Side chains at the interface of a minibinder and an AsnC-type protein

The target is an HTH asnC-type domain-containing protein: MDRPALDAIDEKIIAELTRNARLSHAELGQRVLLSRNAVRQRIDRLERQGHIRGYTLVRGGHEDEDIASALVLVYREDRLRGGEVLAALKRIPEVVICDVLSGEFDLMVRIEARSLERVQGIWEQIAQMPGVRDTVTALTLARVVSRPRG

The starting design is a minibinder of 65 residues: GDFKLEESEHEVKGIKYKLYIESEDGEPSLTAVIRLSKKNSKEAVDAVFKALDKNLKEFKEEYLQ

The predicted pose of the binder on its target:
Amino acid sequence: MDRPALDAIDEKIIAELTRNARLSHAELGQRVLLSRNAVRQRIDRLERQGHIRGYTLVRGGHEDEDIASALVLVYREDRLRGGEVLAALKRIPEVVICDVLSGEFDLMVRIEARSLERVQGIWEQIAQMPGVRDTVTALTLARVVSRPRG
Amino acid sequence: GDFKLEESEHEVKGIKYKLYIESEDGEPSLTAVIRLSKKNSKEAVDAVFKALDKNLKEFKEEYLQ
Repeated sequence: MDRPALDAIDEKIIAELTRNARLSHAELGQRVLLSRNAVRQRIDRLERQGHIRGYTLVRGGHEDEDIASALVLVYREDRLRGGEVLAALKRIPEVVICDVLSGEFDLMVRIEARSLERVQGIWEQIAQMPGVRDTVTALTLARVVSRPRG
Repeated sequence: GDFKLEESEHEVKGIKYKLYIESEDGEPSLTAVIRLSKKNSKEAVDAVFKALDKNLKEFKEEYLQ
């Protein structure tokens, strides 16, 4: 779908809303030097044209949950030249990136899951897929929690 | 701001991994870097994930109390 180009003011509005989607049109106007109504009209247009496809929220109650990240390098069997491994990976919600590496059709798969147990299960699922010759996995756990509670 | 890095090396059932504890401006995080292969036995993989879970719980207790 072709979308009209963004101008500099449009881009600034999107950047400000990306940082804080609860900004009022008046507050946005002060930041981009437009009236409240001009901001509203620009946002309405950005939404119609698909430059802003929607808004979401970050739900509370998940602060104690861990996010585990794994990088799985997959060596495929060259049997039948199928994309069956790629199709199977697309059905795993925790697979957030899958890159085809040049030259040998190896894959680099990034997994993000809410527990180490789930990471292990996904890794085992990938390792046992038809068409997977071998895997090499790097697992990265990152935990960033040290916030004062106000 | 302040930055600190602590690292340690571990081995469980022949699988080696490194732990990194990074702290920037009082914001600690834990990273485990490990190589897992299809050639590793299920027993060894189960043991290393159990050890990683223990490492995470110890990190939470030490840095997040």

The site combines an extended stretch of target strand with the face of a neighboring helix. The binder's third strand lies along the former, with binder Leu30 making a backbone hydrogen bond to target Ala142. Binder Leu36, Val45 and Phe49 cover a patch of the target helix formed by Leu116, Gln120 and Trp123. Salt bridges link binder Lys42 to target Glu124 and binder Lys60 to target Asp66.

None of these binders has been made or assayed, so every structure and outcome is a prediction. Each mutant is built from the best design so far and compared with it, and all substitutions are in the binder.

The mutant p.Ser29Ala/p.Ala32Leu ranks lower than the starting design. Both positions lie in the third strand. Ser29 rests against target Arg143, whereas alanine only grazes target Ala142. Leu32 gains packing and a backbone hydrogen bond with target Leu139, but binder Leu30 loses its backbone bond to Ala142. The strand may be trading a good fit in one place for a poorer fit overall, though neither substitution can be blamed alone. The starting design stays.

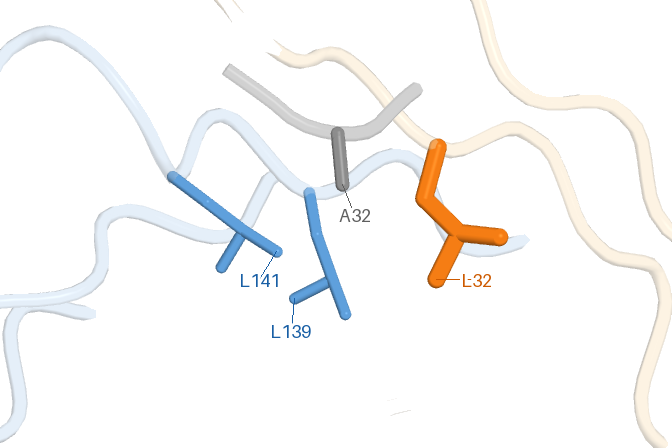
The p.Ala32Leu substitution beside target Leu139 and Leu141, with the old side chain gray, the new one orange and target residues blue. Each close-up shows one of several predicted models, with close polar atoms joined by dashes; a bond that most other predictions lack is treated as absent in the text.

With p.Glu27Gln/p.Phe59Met, the rank is about the same. Glu27, in the third strand, brushes target Val144 and Ser146, while the neutral glutamine makes no lasting contact. In the binder helix, Phe59 has no stable partner on the target and methionine just reaches target Ala142. Exchanging one marginal contact for another seems to matter little, and neither substitution is kept.

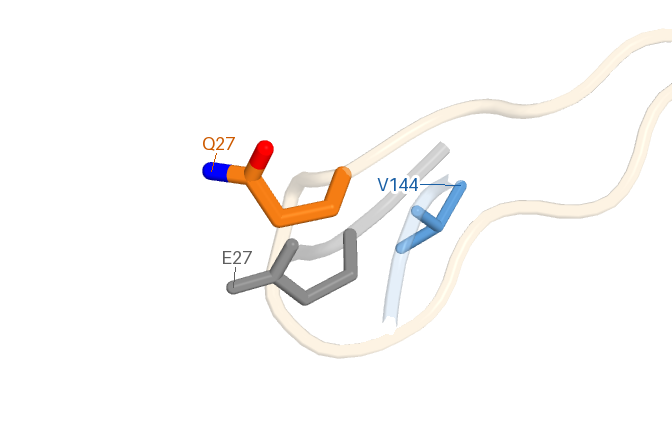
The p.Glu27Gln substitution near target Val144, with the old binder superimposed on the new pose.

The mutant p.Lys38Pro ranks higher. In the loop after the third strand, Lys38 donates a hydrogen bond to the backbone of target Val132. Proline gives that up and sets its ring against target Ala127, Val132 and Arg133, while binder Leu36 gains a backbone hydrogen bond with target Thr135. Proline restricts the backbone and offers a compact nonpolar surface, so it plausibly holds the end of the strand where it can pair. This becomes the best design so far.

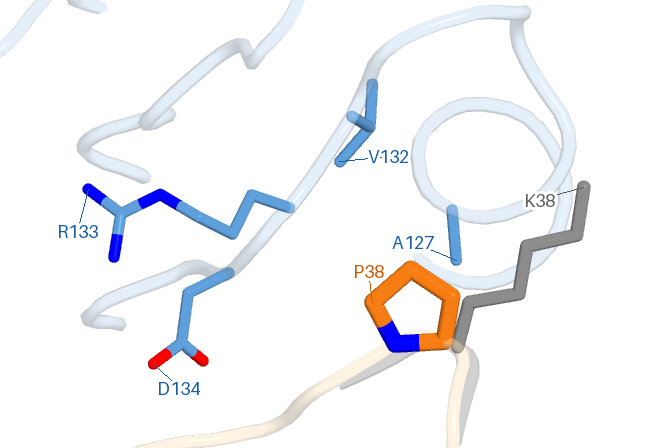
The p.Lys38Pro substitution with target Ala127, Val132, Arg133 and Asp134, the old binder superimposed on the new pose.

Introducing p.Ala32Leu/p.Leu56Phe gives a mutant that ranks far lower. In the best design so far, Ala32 shares a backbone hydrogen bond with target Leu139, and Leu56 of the binder helix lies against target Leu141 and Ala142. The mutant cannot be placed reliably on the target, so its contacts are unknown. Enlarging both side chains may crowd this stretch of target strand. Leu32 has now appeared in two lower-ranking mutants, but in neither by itself. Both substitutions are dropped.

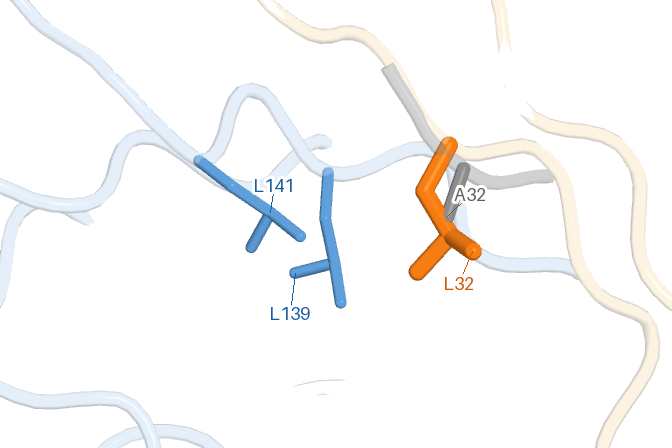
The p.Ala32Leu substitution with target Leu139 and Leu141.

The mutant p.Leu30Met ranks about level with the best design so far. Methionine preserves this strand position's backbone hydrogen bonds to target Leu141 and Ala142, as well as its packing against Leu141. Farther along, binder Arg35 picks up contact with target Val136. A flexible hydrophobic side chain of similar size apparently does the same job, and Leu30 stays.

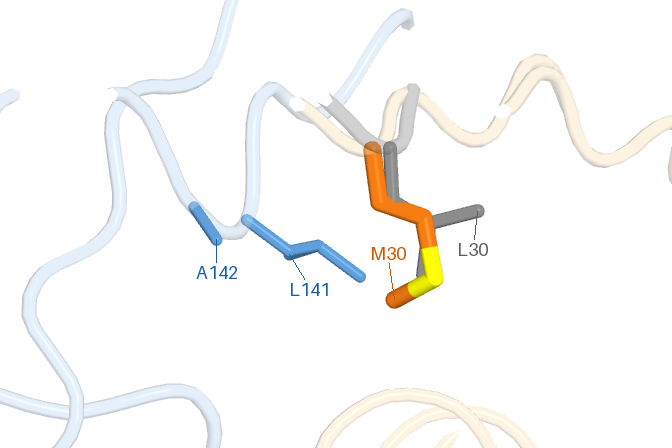
The p.Leu30Met substitution beside target Leu141 and Ala142.

With p.Glu27Asp/p.Leu56Lys, the design ranks far higher. Position 27 remains peripheral, with aspartate skimming target Val144, Val145 and Ser146 where glutamate skims only Val145. At position 56, leucine lies against target Leu141 and Ala142, while lysine keeps the Leu141 contact and adds a salt bridge to target Asp66. Lysine suits such a boundary because its hydrocarbon stem can pack while its charged tip reaches an acid. New packing also appears between binder Ser29, Ile34 and Leu52 and target Arg143, Leu139 and Leu141, respectively. The salt bridge is an attractive explanation, but the substitutions are not separated here. Both are carried forward.

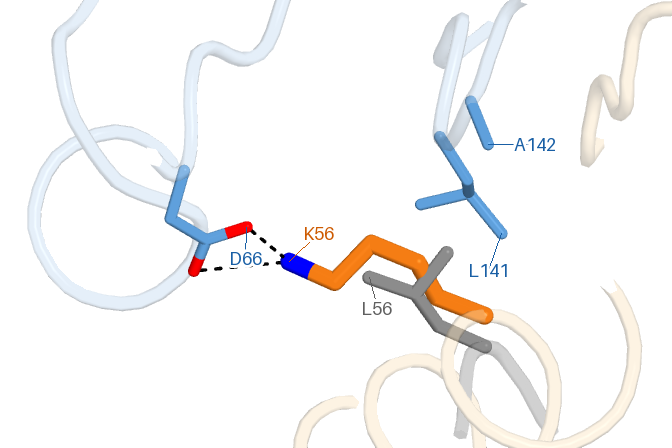
The p.Leu56Lys substitution with target Asp66, Leu141 and Ala142.

The mutant p.Leu30Trp/p.Arg35Val ranks far lower. Both original residues tie the third strand to the target: Leu30 through backbone pairing and contact with target Leu141, and Arg35 through packing and a salt bridge with target Asp134. No trustworthy arrangement emerges for the mutant. Tryptophan may be too bulky for a place that accepts leucine or methionine, and valine cannot form the salt bridge. Either or both could be responsible, and neither is kept.

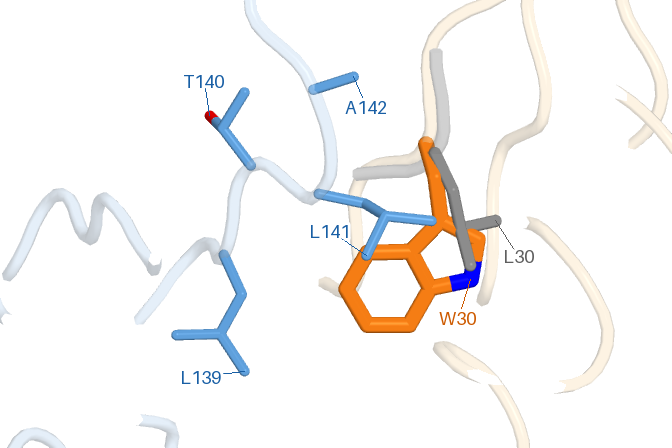
The p.Leu30Trp substitution with target Leu139, Thr140, Leu141 and Ala142.

The substitution p.Asn40His leaves the rank essentially unchanged. Neither asparagine nor histidine at this loop position engages the target consistently, which probably explains the tolerance. A contact between binder Phe59 and target Val144 disappears without evident cost. Asn40 is retained.

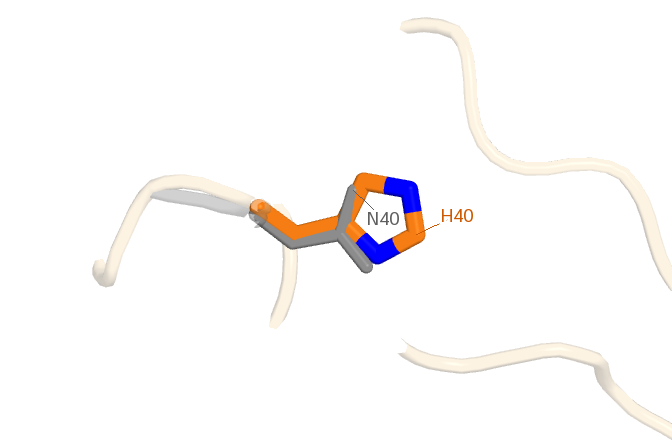
The p.Asn40His substitution, with no target residue near enough to draw.

The reversion p.Pro38Lys ranks far lower. Lysine recovers its hydrogen bond to the backbone of target Val132, but the ring's packing against target Ala127, Val132 and Arg133 is gone. The losses spread: binder Ile34 stops packing against target Leu139, binder Arg35 stops packing against target Asp134, and binder Ser37 loses its hydrogen bond to the backbone of target Arg133. This single substitution supports the idea that proline organizes its neighbors as well as making contacts itself. Pro38 stays.

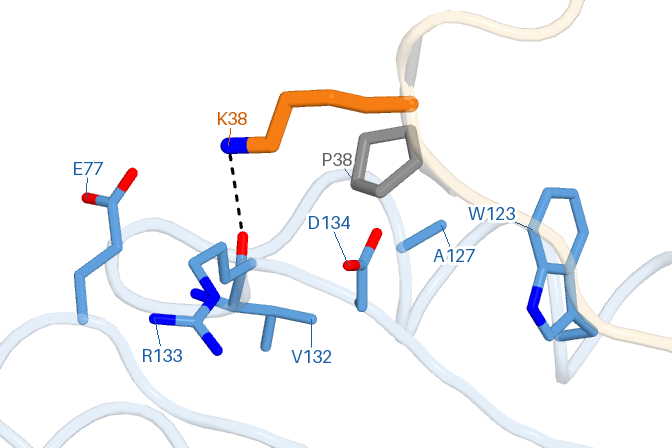
The p.Pro38Lys substitution with target Glu77, Trp123, Ala127, Val132, Arg133 and Asp134.

The pair p.Asp27Ser/p.Lys56Leu also ranks far lower. Serine makes the same glancing contacts as aspartate. Leucine again lies against target Leu141 and Ala142, but the salt bridge to target Asp66 is lost, as is the packing of binder Lys60 against Ala142. Together with the earlier gain, this suggests that the charge at position 56 matters, although position 27 changes in both comparisons. Asp27 and Lys56 remain.

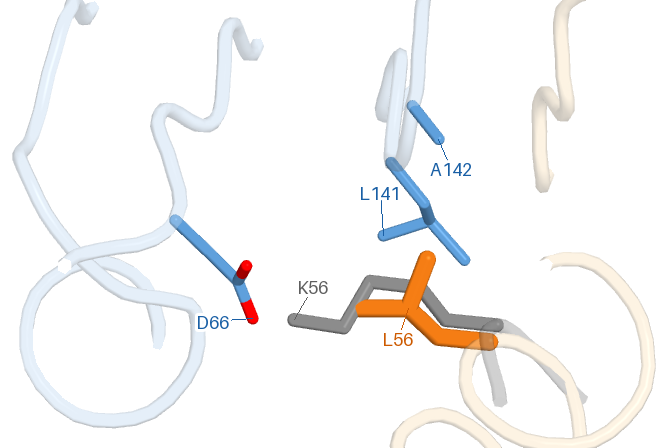
The p.Lys56Leu substitution with target Asp66, Leu141 and Ala142.

The mutant p.Phe49Gln ranks far lower. Phe49 projects from the binder helix onto target Leu116 and Gln120, and with glutamine there the complex has no dependable predicted geometry. The effect belongs to this one position. A flexible polar amide is probably a poor replacement for a broad aromatic surface against the target helix, and it might also weaken the binder's own packing. Phe49 is kept.

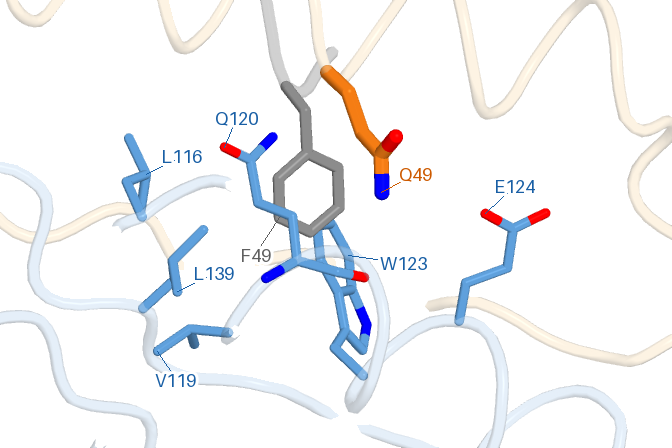
The p.Phe49Gln substitution with target Leu116, Val119, Gln120, Trp123, Glu124 and Leu139.

Combining p.Ala32Met/p.Val33Lys/p.Asp46Asn/p.Leu52His produces a much lower rank. Beforehand, strand residue Ala32 and helix residue Leu52 both touch target Leu141, and binder Val33 sits against target Ala138. Binder Asp46 hydrogen bonds to target Gln120, close to the like charge of target Glu124. The mutant's placement is too uncertain to read contacts from. Asparagine could in principle ease the repulsion, but the other substitutions bring bulk, charge or polarity into nonpolar contacts. Their separate effects are unknown, and all are discarded.

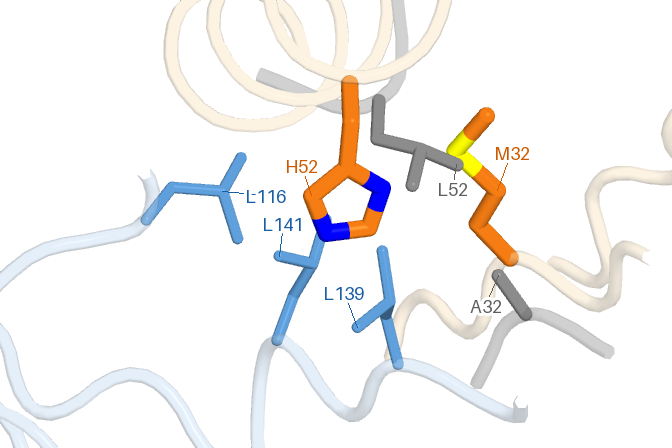
The p.Leu52His and p.Ala32Met substitutions with target Leu116, Leu139 and Leu141.

The mutant p.Ile34Val ranks about the same. Valine, shorter by one carbon, loses the packing against target Leu139 but keeps the backbone hydrogen bond with target Thr137. Both residues are beta-branched and suit a strand, so the pairing may matter more here than side-chain reach. The best design so far is unchanged.

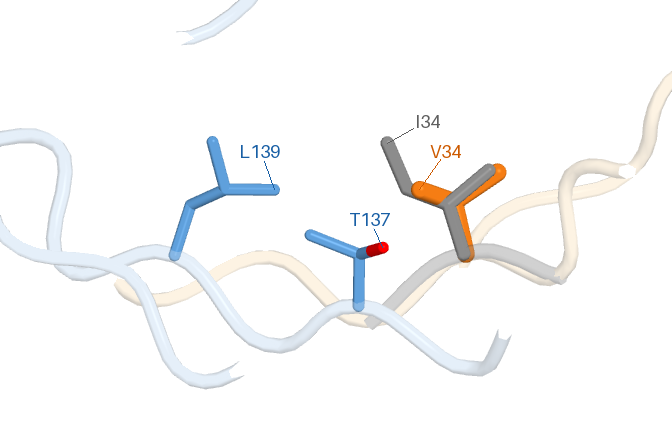
The p.Ile34Val substitution beside target Thr137 and Leu139.

With p.Asp53Glu, the rank again holds steady. The longer glutamate extends from the binder helix to pack against target Leu116, which aspartate only approaches. The charge is conserved and the added contact brings no clear predicted benefit, so Asp53 stays.

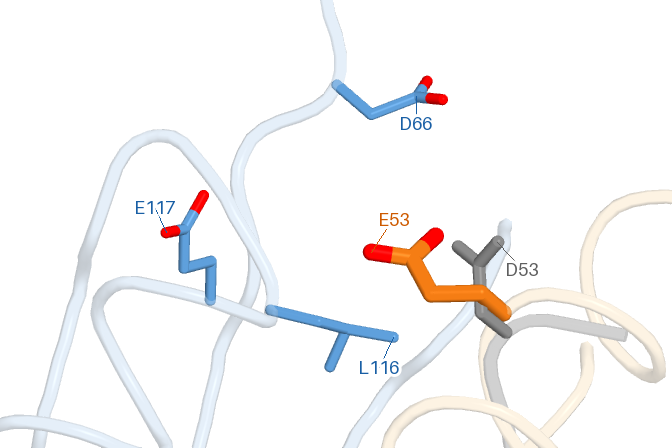
The p.Asp53Glu substitution with target Asp66, Leu116 and Glu117.

The mutant p.Ser29Val ranks on a par with the best design so far. Serine and valine both lie against target Arg143, suggesting that this strand position does not need a hydroxyl group. The mutant is not adopted.

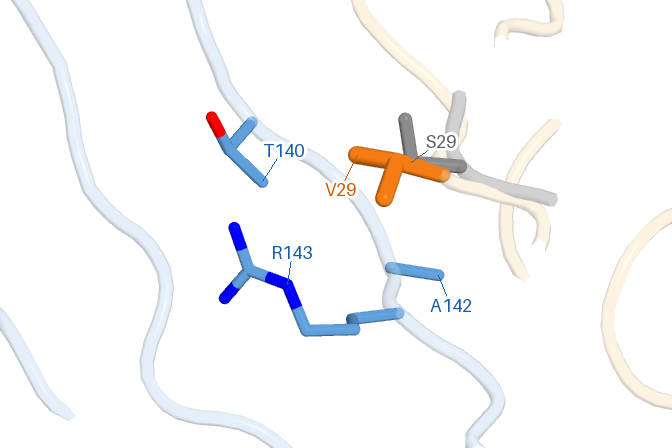
The p.Ser29Val substitution with target Thr140, Ala142 and Arg143.

The combination p.Pro28Ala/p.Ser29Val/p.Ile34Val/p.Lys60Leu ranks higher. In the third strand, Ala28 keeps the backbone hydrogen bond to target Val144 but loses proline's packing there. Val29 still meets target Arg143, and Val34 still pairs with target Thr137 while giving up target Leu139. In the helix, Leu60 rests against target Ala142 as lysine does. These contacts do not explain the gain. Better strand propensity or a more nonpolar position 60 might contribute, but each valine is neutral alone and the other substitutions are never isolated. All four are kept.

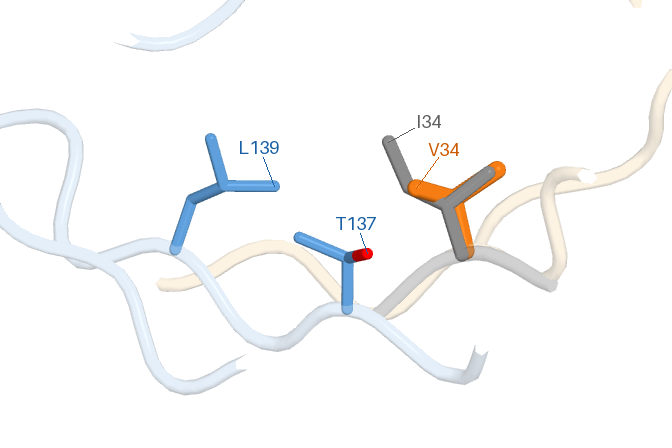
The p.Ile34Val substitution of this combined mutant, with target Thr137 and Leu139.

That mutant is the best design overall and ranks far higher than the start, from which it differs by p.Glu27Asp/p.Pro28Ala/p.Ser29Val/p.Ile34Val/p.Lys38Pro/p.Leu56Lys/p.Lys60Leu. Its interface is predicted with confidence, and in it binder Asp27 lies against target Val145 and hydrogen bonds to target Ser146.

Its sequence is: GDFKLEESEHEVKGIKYKLYIESEDGDAVLTAVVRLSPKNSKEAVDAVFKALDKNKKEFLEEYLQ

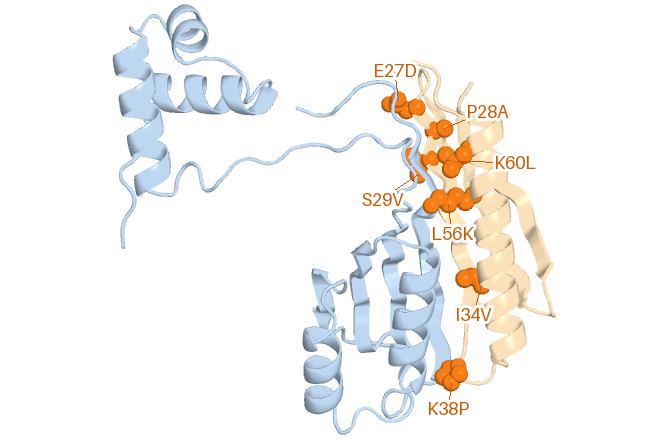
The whole final complex, with the target pale blue, the binder pale orange and side chains that differ from the start as orange spheres.

For this target, the predictions favor a binder strand that pairs its backbone along the target's, with binder positions 28, 30, 32, 34 and 36 running from target Val144 back to Thr135. The preferred side chains are modest and nonpolar: leucine or methionine at 30, alanine at 32, and isoleucine or valine at 34. Binder Arg35 complements target Asp134. In the following loop, proline is clearly preferred to lysine at binder position 38, as single substitutions in both directions show.

On the binder helix, the predictions favor an aromatic Phe49 against target Leu116 and Gln120, a nonpolar Leu52 against target Leu141, and Lys56, introduced together with Asp27, reaching across Leu141 to target Asp66. Binder positions 29, 40 and 53 tolerate the alternatives tried. The clearest things to avoid are lysine at 38 and a polar glutamine at 49. The combined mutants also argue, less directly, against enlarging positions 30 and 32, placing polar or charged groups at 33 and 52, and removing the positive charges at 35 and 56.